Mutations in a minibinder directed at a bacterial DUF2750 domain-containing protein

Target, a bacterial DUF2750 domain-containing protein: MNPKQIEAVLKLSGHDRYRHFLKVVADKESAWGLYEDGWALAADDDGNPVFPLWPAKEYAALCAVGEWAGYEPSDIDVDELLEELLPSLMERGTRIGIFPSPSEKGVSPELDRFEQELRDELSQYE

Starting binder, 87 residues: SPPIYFNPPASGLSGYNPLESVKSLEDAKKFIEDQADIYAKYVDPNKDPKAAKKFAKRAMELLEKAKTPEEMREAIKEAIEEYWASR

Predicted starting complex, target first:
Amino acid sequence: MNPKQIEAVLKLSGHDRYRHFLKVVADKESAWGLYEDGWALAADDDGNPVFPLWPAKEYAALCAVGEWAGYEPSDIDVDELLEELLPSLMERGTRIGIFPSPSEKGVSPELDRFEQELRDELSQYE
Amino acid sequence: SPPIYFNPPASGLSGYNPLESVKSLEDAKKFIEDQADIYAKYVDPNKDPKAAKKFAKRAMELLEKAKTPEEMREAIKEAIEEYWASR
């Protein structure tokens, strides 16, 4: 992925980054988180835990600063995301944060809506 | 992929983005150093640190003029924009 493409995507609105995420993850069949002896979490304004997800390694790495320094990008294939991660997040009451950047918040859809939208996008590759 | 085990949430972050965690000069300097390391490792070809070092130098120069956490975050954001524009 070249730097011009990275810059263009990072300039997208949260909504457009979310749509970009869905398209890329459905195409590549993997998403990315940050991992260092456990998955990185953030919190929302109410203190609820938020699991961050990125469409590519480079975007996850760009956020591995500050409190997340030392975390490494780690991929989650789409089957693990749908069959293991999302059920675990639902059970724990953990939200998702889709495609945060160093200076912009991610989008936090309801988990069931996120699952449906990703499954819809995946259906285009069947 | 790694087992499903979650670390404690990063503290003090609203809707999480790393720049919002910058609340002091020390936070700003650490952010700049960490971001430069990431650029060198993940963005610049052959892990060449020249562009990352230029980013860090520029960010530190802008940071010298910042008096509030908001101004520190804006200084870093400006340096980030310059970094990408030079790519």

The site had two main parts. The binder's long N-terminal loop ran along target Trp39 to Ala43, set Phe6 among target Leu41, Phe51, Leu85, Leu89 and Arg92, and continued past target Pro102. Its first helix lay across target Ala61, Leu62 and Val65, with Trp84 of its third helix nearby. All structures and effects on binding were computed rather than measured.

Each round mutated the working design, the best binder so far, which was initially the starting sequence. Mutated residues below belong to the binder, and their contact partners to the target.

Round 1 put phenylalanine in place of loop residue Tyr5 and leucine in place of Tyr42 in the first helix. Tyr5 had touched target Asp37 and Gly38, while Tyr42 had rested on Lys57 and Ala61 and hydrogen-bonded to Glu72. The modelled complex seemed much more loosely bound. Phe5 kept only the backbone bond to Trp39, and Leu42 shifted to Glu58 and Leu62. Both mutations removed a hydroxyl and its tyrosine's packing, so either could have been responsible.

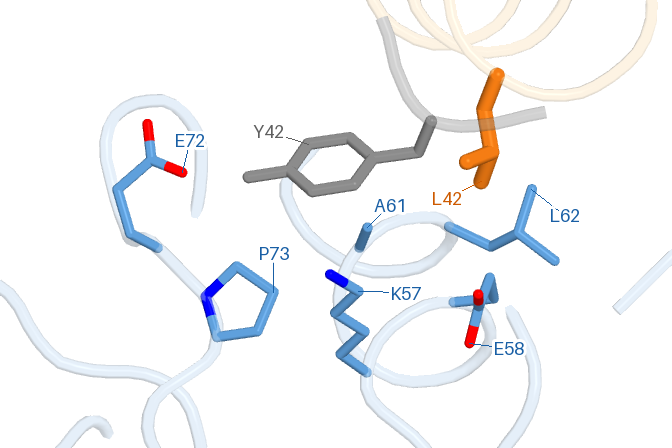
Leucine (orange) in place of Tyr42 (gray), with target residues including Glu58, Leu62 and Glu72 in blue. Here and below, any dashes link polar atoms that lie close in one sampled model; the description keeps to bonds found in a majority of the models.

Round 2 tried arginine in place of Tyr42, the partner of target Glu72, and histidine in place of Ala85, which grazed Glu7 from the third helix. This binder was predicted to underperform the working design by far. It could not be placed reliably on the target. Arginine can pair with glutamate, but may have been a poor substitute for the ring against Ala61.

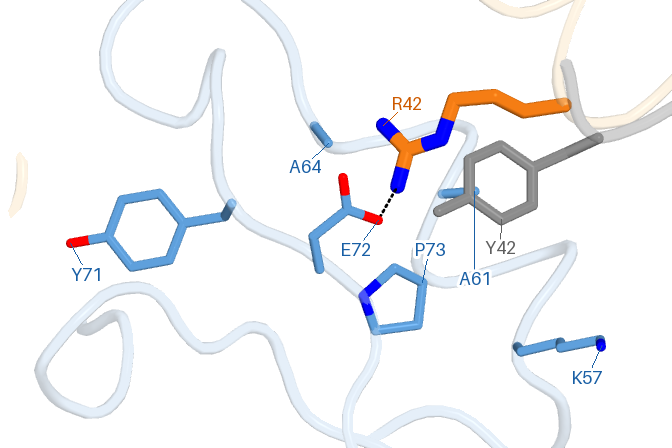
Arginine in place of Tyr42, with target Lys57, Ala61 and Glu72.

Round 3 combined asparagine in place of Pro2, tyrosine in place of Ile38 and threonine in place of Ala85. Only Ile38, in the first helix, had made firm contact, with target Ala61 and Leu62. The computed effect on binding was strongly unfavorable. No dependable arrangement emerged, so crowding by the larger tyrosine remained a conjecture.

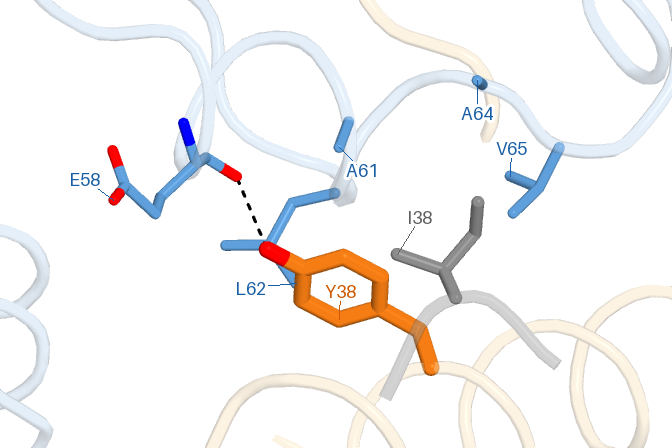
Tyrosine in place of Ile38, with target Ala61, Leu62 and Val65.

Round 4 introduced serine in place of Pro3, which had no lasting contact, and lysine in place of Pro9, which lay against target Leu41. The substitutions reduced predicted affinity. Neither new residue engaged the target, and binder Phe6 lost Leu85 while Asn7 lost its hydrogen bond to Gly38. Proline restricts the backbone, so removing these rings may have loosened the surrounding loop.

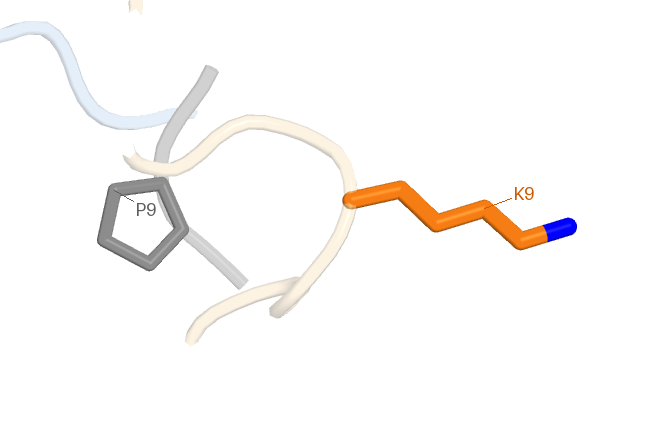
Lysine in place of Pro9, with the old binder laid onto the new pose and no target residue near enough to draw.

Round 5 put serine in place of Leu19, a loop residue touching target Ser103, and phenylalanine in place of Gln35, which hydrogen-bonded from the first helix to the Leu62 backbone. The complex seemed more loosely bound in the prediction. Ser19 kept the backbone bond to Pro102 and added one from its hydroxyl. Phe35 met Leu62 and Pro102, but its ring could not donate glutamine's hydrogen bond, and binder Asp34 lost its bond to Gly66. The new contacts apparently did not repay these losses.

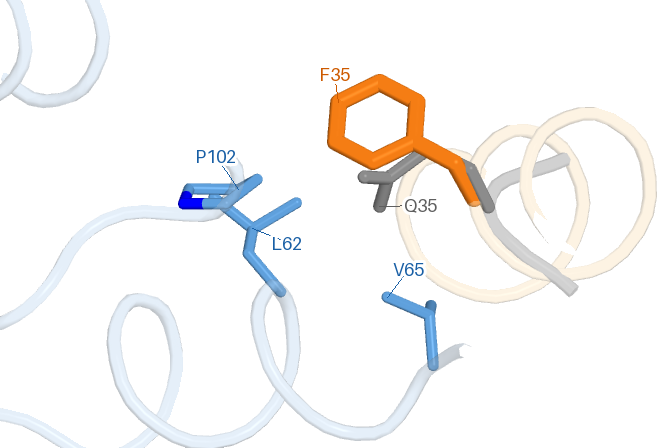
Phenylalanine in place of Gln35, with target Leu62, Val65 and Pro102.

Round 6 tested alanine in place of Val43, which touched target Pro3, and proline in place of Lys77, which only brushed Ser103 and Glu104. The variant was expected to fall far short of the working design. Its position on the target was uncertain. Proline, lacking a backbone NH, could have disrupted the third helix, while alanine offered less nonpolar surface on the first.

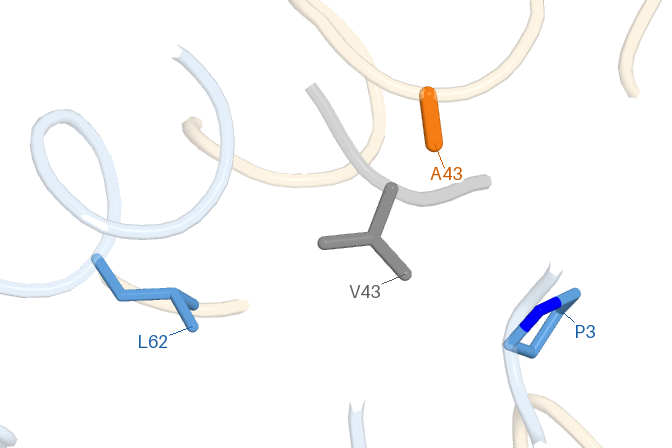
Alanine in place of Val43, with target Pro3 and Leu62.

Round 7 altered the loop with serine in place of Pro9, threonine in place of Ser11 and arginine in place of Ser14. The proline had touched target Leu41, and the serines had hydrogen-bonded to Glu67 and Asp45, respectively. The predicted effect on binding was unfavorable. All those contacts disappeared, leaving Ser9 skimming Tyr71 and Arg14 skimming Glu67. Binder Phe6 and Asn7 suffered the same losses as in round 4, suggesting that Pro9 helped to position them.

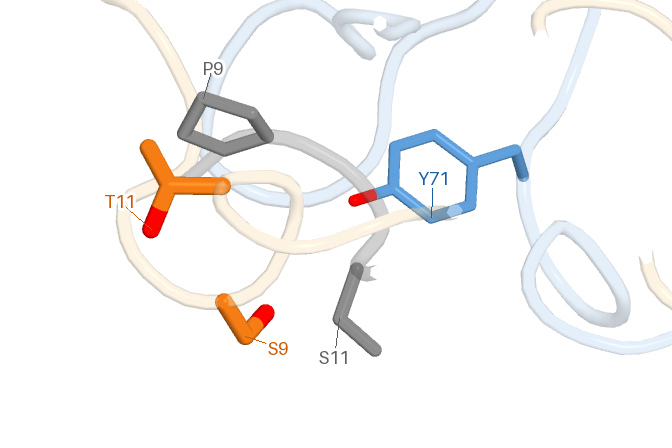
Serine in place of Pro9 and threonine in place of Ser11, with target Tyr71 and the old binder laid onto the new pose.

Round 8 used alanine in place of both Leu19 and Gln35, and glycine in place of Ile38. Together these had covered target Ser103, Ala61, Leu62 and Val65. The substitutions sharply reduced computed affinity. Ala19 retained its backbone bond to Pro102, but Ala35 scarcely reached Val65 and Gly38 had no stable partner. Lost packing was the likely cause, perhaps compounded by glycine's tendency to destabilize helices.

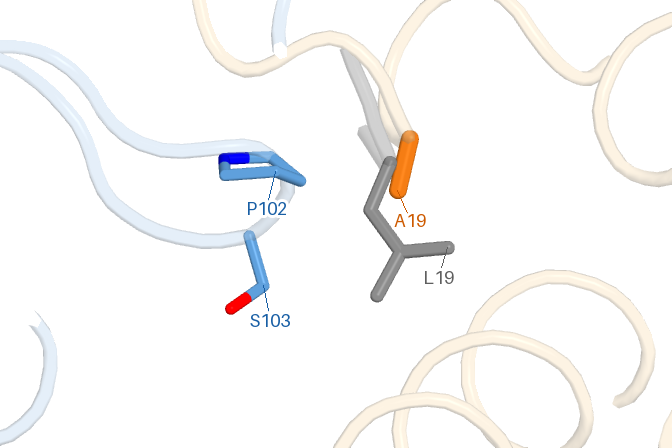
Alanine in place of Leu19, with target Pro102 and Ser103.

Round 9 put tyrosine in place of Pro2, which had no regular partner, and tryptophan in place of Pro9, the neighbor of target Leu41. The predicted complex seemed far more loosely bound. Tyr2 found target Tyr35, Trp39 and Ser74, but Trp9 made no lasting contact. Binder Tyr5 and Asn7 lost hydrogen bonds to the backbones of Trp39 and Glu36, respectively, suggesting that the loop's alignment mattered more than added aromatic packing.

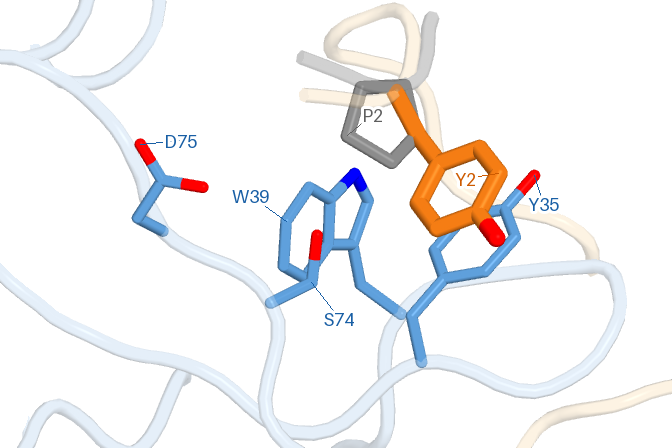
Tyrosine in place of Pro2, with target Tyr35, Trp39 and Ser74.

Round 10 brought valine in place of Ala10, aspartate in place of Ser14 and alanine in place of Val43. Ala10 had bonded to the target Leu41 backbone and nestled against Glu67 and Trp68, while Ser14 had bonded to Asp45 and Val43 had touched Pro3. This binder was predicted to trail the working design badly. Its placement was unresolved. Crowding at position 10, repulsion between Asp14 and target Asp45, and lost packing at position 43 were all plausible.

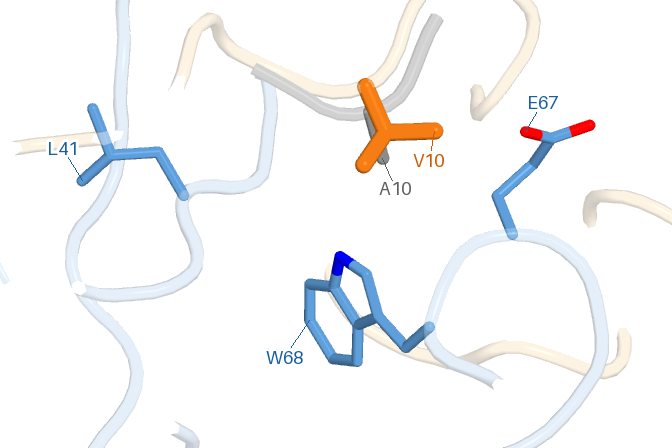
Valine in place of Ala10, with target Leu41, Glu67 and Trp68.

Round 11 tried alanine in place of Ser11, which bonded to target Glu67 through both backbone and hydroxyl, and glycine in place of Leu13, which grazed Ala43. The computed effect on binding was favorable, and this became the working design. Ala11 kept the backbone bond, Gly13 lay lightly against Glu67, and binder Ser14 lost its bond to Asp45. The contacts did not explain the gain, although glycine may have eased a turn in the loop.

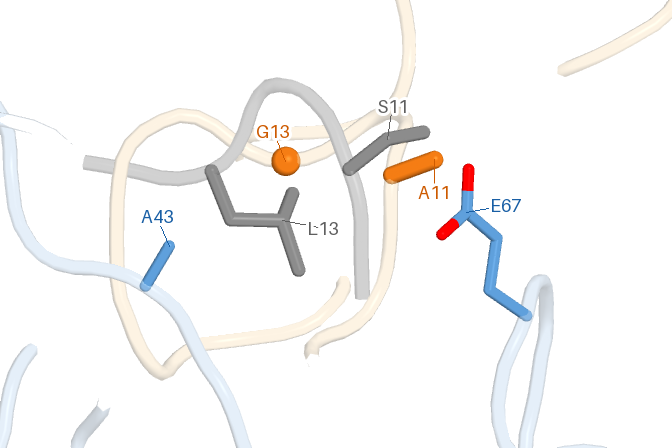
Glycine in place of Leu13 and alanine in place of Ser11, with target Ala43 and Glu67.

Round 12 combined tyrosine in place of Phe6, isoleucine in place of Leu19 and leucine in place of Ala85. Phe6 had occupied its largely nonpolar pocket, Leu19 had touched target Ser103, and Ala85 had been peripheral. The substitutions greatly reduced predicted affinity. Ile19 preserved leucine's contacts and Leu85 of the binder stayed peripheral, but Tyr6 lost target Phe51, Leu85 and Leu89. The cost of burying a hydroxyl was a likely contributor, though the first helix also lost contacts with target Val65 and Gly66.

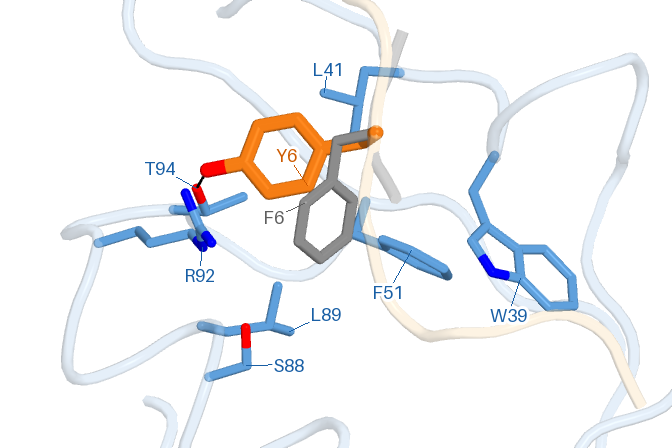
Tyrosine in place of Phe6, with target Leu41, Phe51, Leu89 and Arg92.

Round 13 put leucine in place of Asn7 and valine in place of Asn17. Asn7 had hydrogen-bonded to target Tyr71 and the backbones of Glu36, Gly38 and Trp39, while Asn17 had lain along Pro102 to Glu104. The modelled complex seemed much less tightly bound. Val17 still packed, against Ser103 to Lys105, whereas Leu7 merely brushed Trp39. Losing the Asn7 network, which a hydrocarbon side chain cannot reproduce, probably dominated.

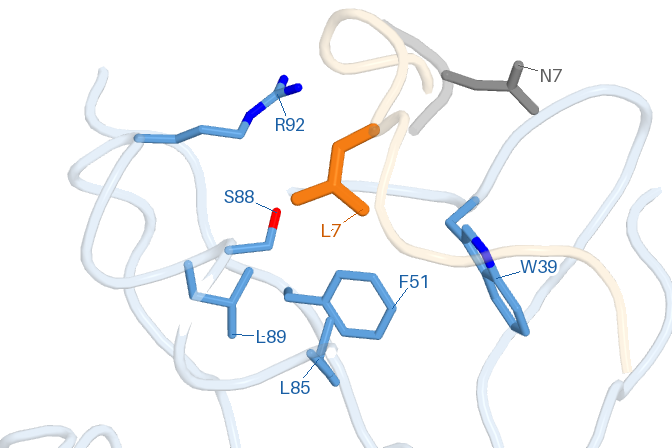
Leucine in place of Asn7, with target Trp39, Phe51 and Leu85 and the old binder laid onto the new pose.

Round 14 tested valine in place of Ser14 and leucine in place of Gly15, both at the fringe of target Ala42 to Asp45. The variant was predicted to underperform the working design. Both new residues stayed marginal, so the contacts offered no clear reason. This stretch of loop may have needed glycine's conformational freedom.

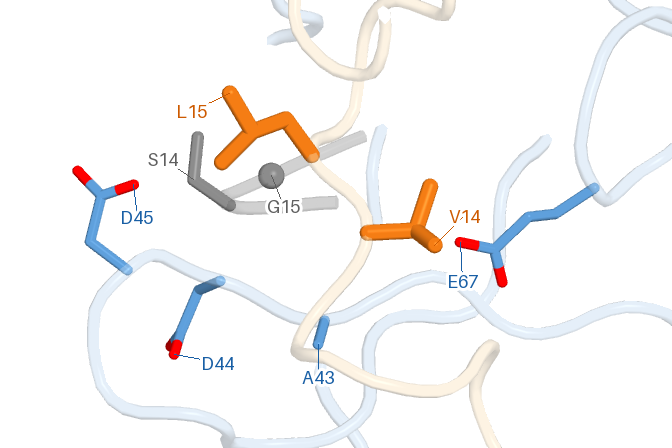
Leucine in place of Gly15 and valine in place of Ser14, with target Ala43, Asp44 and Asp45.

Round 15 introduced leucine in place of Tyr5 and phenylalanine in place of both Lys41 and Tyr42. Tyr5 had contacted target Gly38 and Trp39, while Lys41 had formed a salt bridge and Tyr42 a hydrogen bond with Glu72. The expected effect on binding was strongly unfavorable. No trustworthy geometry was obtained. Neither phenylalanine could offer Glu72 a polar partner, a possible cause that could not be separated from the Tyr5 mutation.

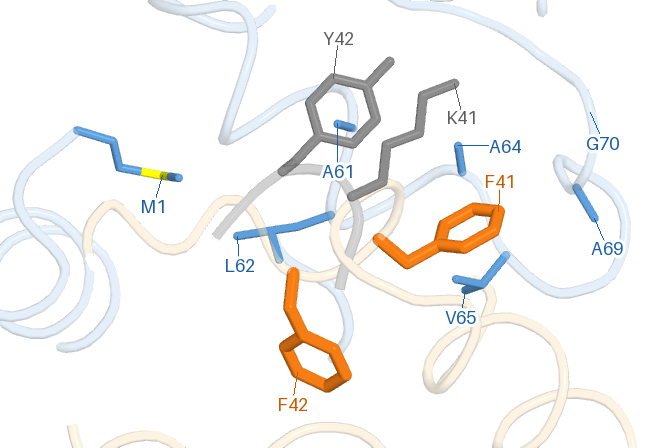
Phenylalanine in place of Lys41 and Tyr42, with the variant laid onto the earlier design's pose beside target Ala61, Leu62 and Val65.

Round 16 used valine in place of Ser1, phenylalanine in place of Asn17 and methionine in place of Val43. Ser1 had hydrogen-bonded to target Asp75 and Glu80, Asn17 had touched Pro102 to Glu104, and Val43 had touched Pro3. The substitutions enhanced predicted affinity, and all were carried into the working design. Val1 only grazed Glu84, but Phe17 spanned Pro102 to Lys105, Met43 reached Ile6, Glu58 and Leu62, and binder Phe6 gained Trp39. Broader packing by the ring and the long, flexible methionine probably helped, although no mutation was tested alone.

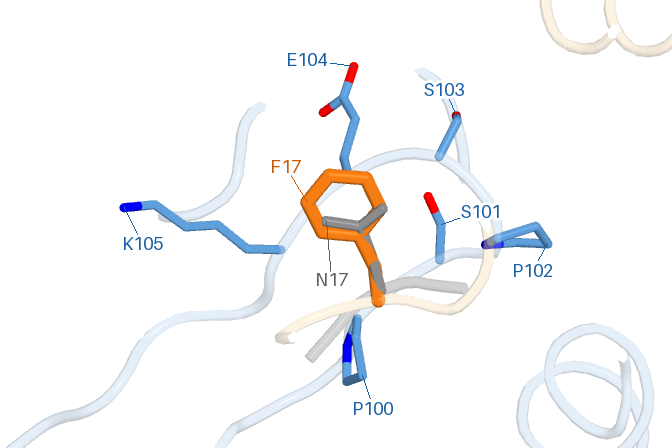
Phenylalanine in place of Asn17, with target Pro100 to Lys105.

Round 17 put asparagine in place of both Pro8, which skimmed target Leu41, and Gln35, which bonded to the Leu62 backbone and touched Val65. The computed complex seemed far more loosely bound. Its contacts could not be assigned with confidence. Asparagine is a methylene shorter than glutamine and may have failed to reach Leu62, while losing Pro8 may have slackened the loop.

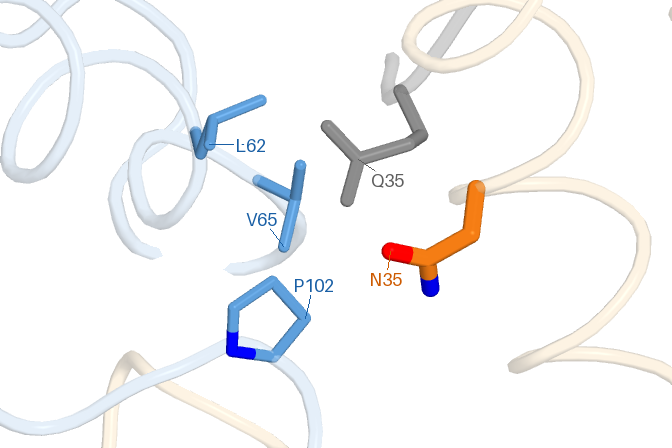
Asparagine in place of Gln35, with target Leu62, Val65 and Pro102.

Round 18 tried isoleucine in place of Gly13 and valine in place of Gly15, both in faint contact around target Ala43. This binder was predicted to underperform the working design by a wide margin. Ile13 found no steady partner, although Val15 made a backbone hydrogen bond to Ala43. The contacts did not account for the decline, but β-branched residues may have strained a turn that suited glycine.

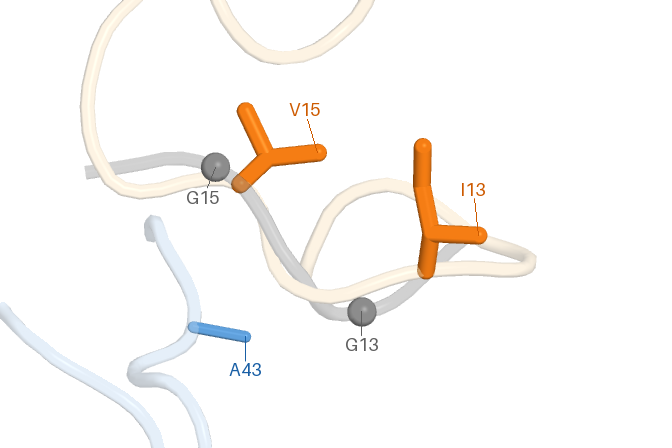
Valine in place of Gly15 and isoleucine in place of Gly13, with target Ala43.

The best design overall came from round 16 and carried Val1, Ala11, Gly13, Phe17 and Met43. It was predicted to bind far better than the starting binder, with a confidently modelled interface.

Final binder: VPPIYFNPPAAGGSGYFPLESVKSLEDAKKFIEDQADIYAKYMDPNKDPKAAKKFAKRAMELLEKAKTPEEMREAIKEAIEEYWASR

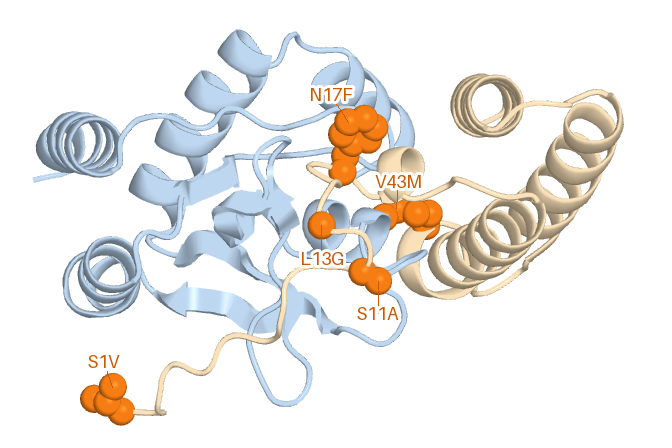
The whole final complex, with the target pale blue, the binder pale orange and side chains that differ from the start as orange spheres.

In the binder's loop, the predictions favored phenylalanine at position 6 for the nonpolar pocket, asparagine at 7 for hydrogen bonds around target Gly38 and Tyr71, and proline at 9 and alanine at 10 beside target Leu41. Glycine appeared to suit positions 13 and 15, and an aromatic ring at 17 lay along target Pro102 to Lys105, next to binder Pro18 and Leu19. In the first helix, they favored glutamine at 35 to reach the target backbone, isoleucine at 38 and methionine at 43 to pack around target Leu62, and lysine at 41 and tyrosine at 42 as polar partners for target Glu72. Binder Trp84 also packed broadly but was never varied.

The predictions disfavored designs that added a hydroxyl at position 6, removed the Asn7 amide or the prolines at 8 and 9, put bulky residues at 13 to 15, shortened the helix's contact side chains or left target Glu72 unpartnered. Because every round changed several residues, each single-position preference remained an inference.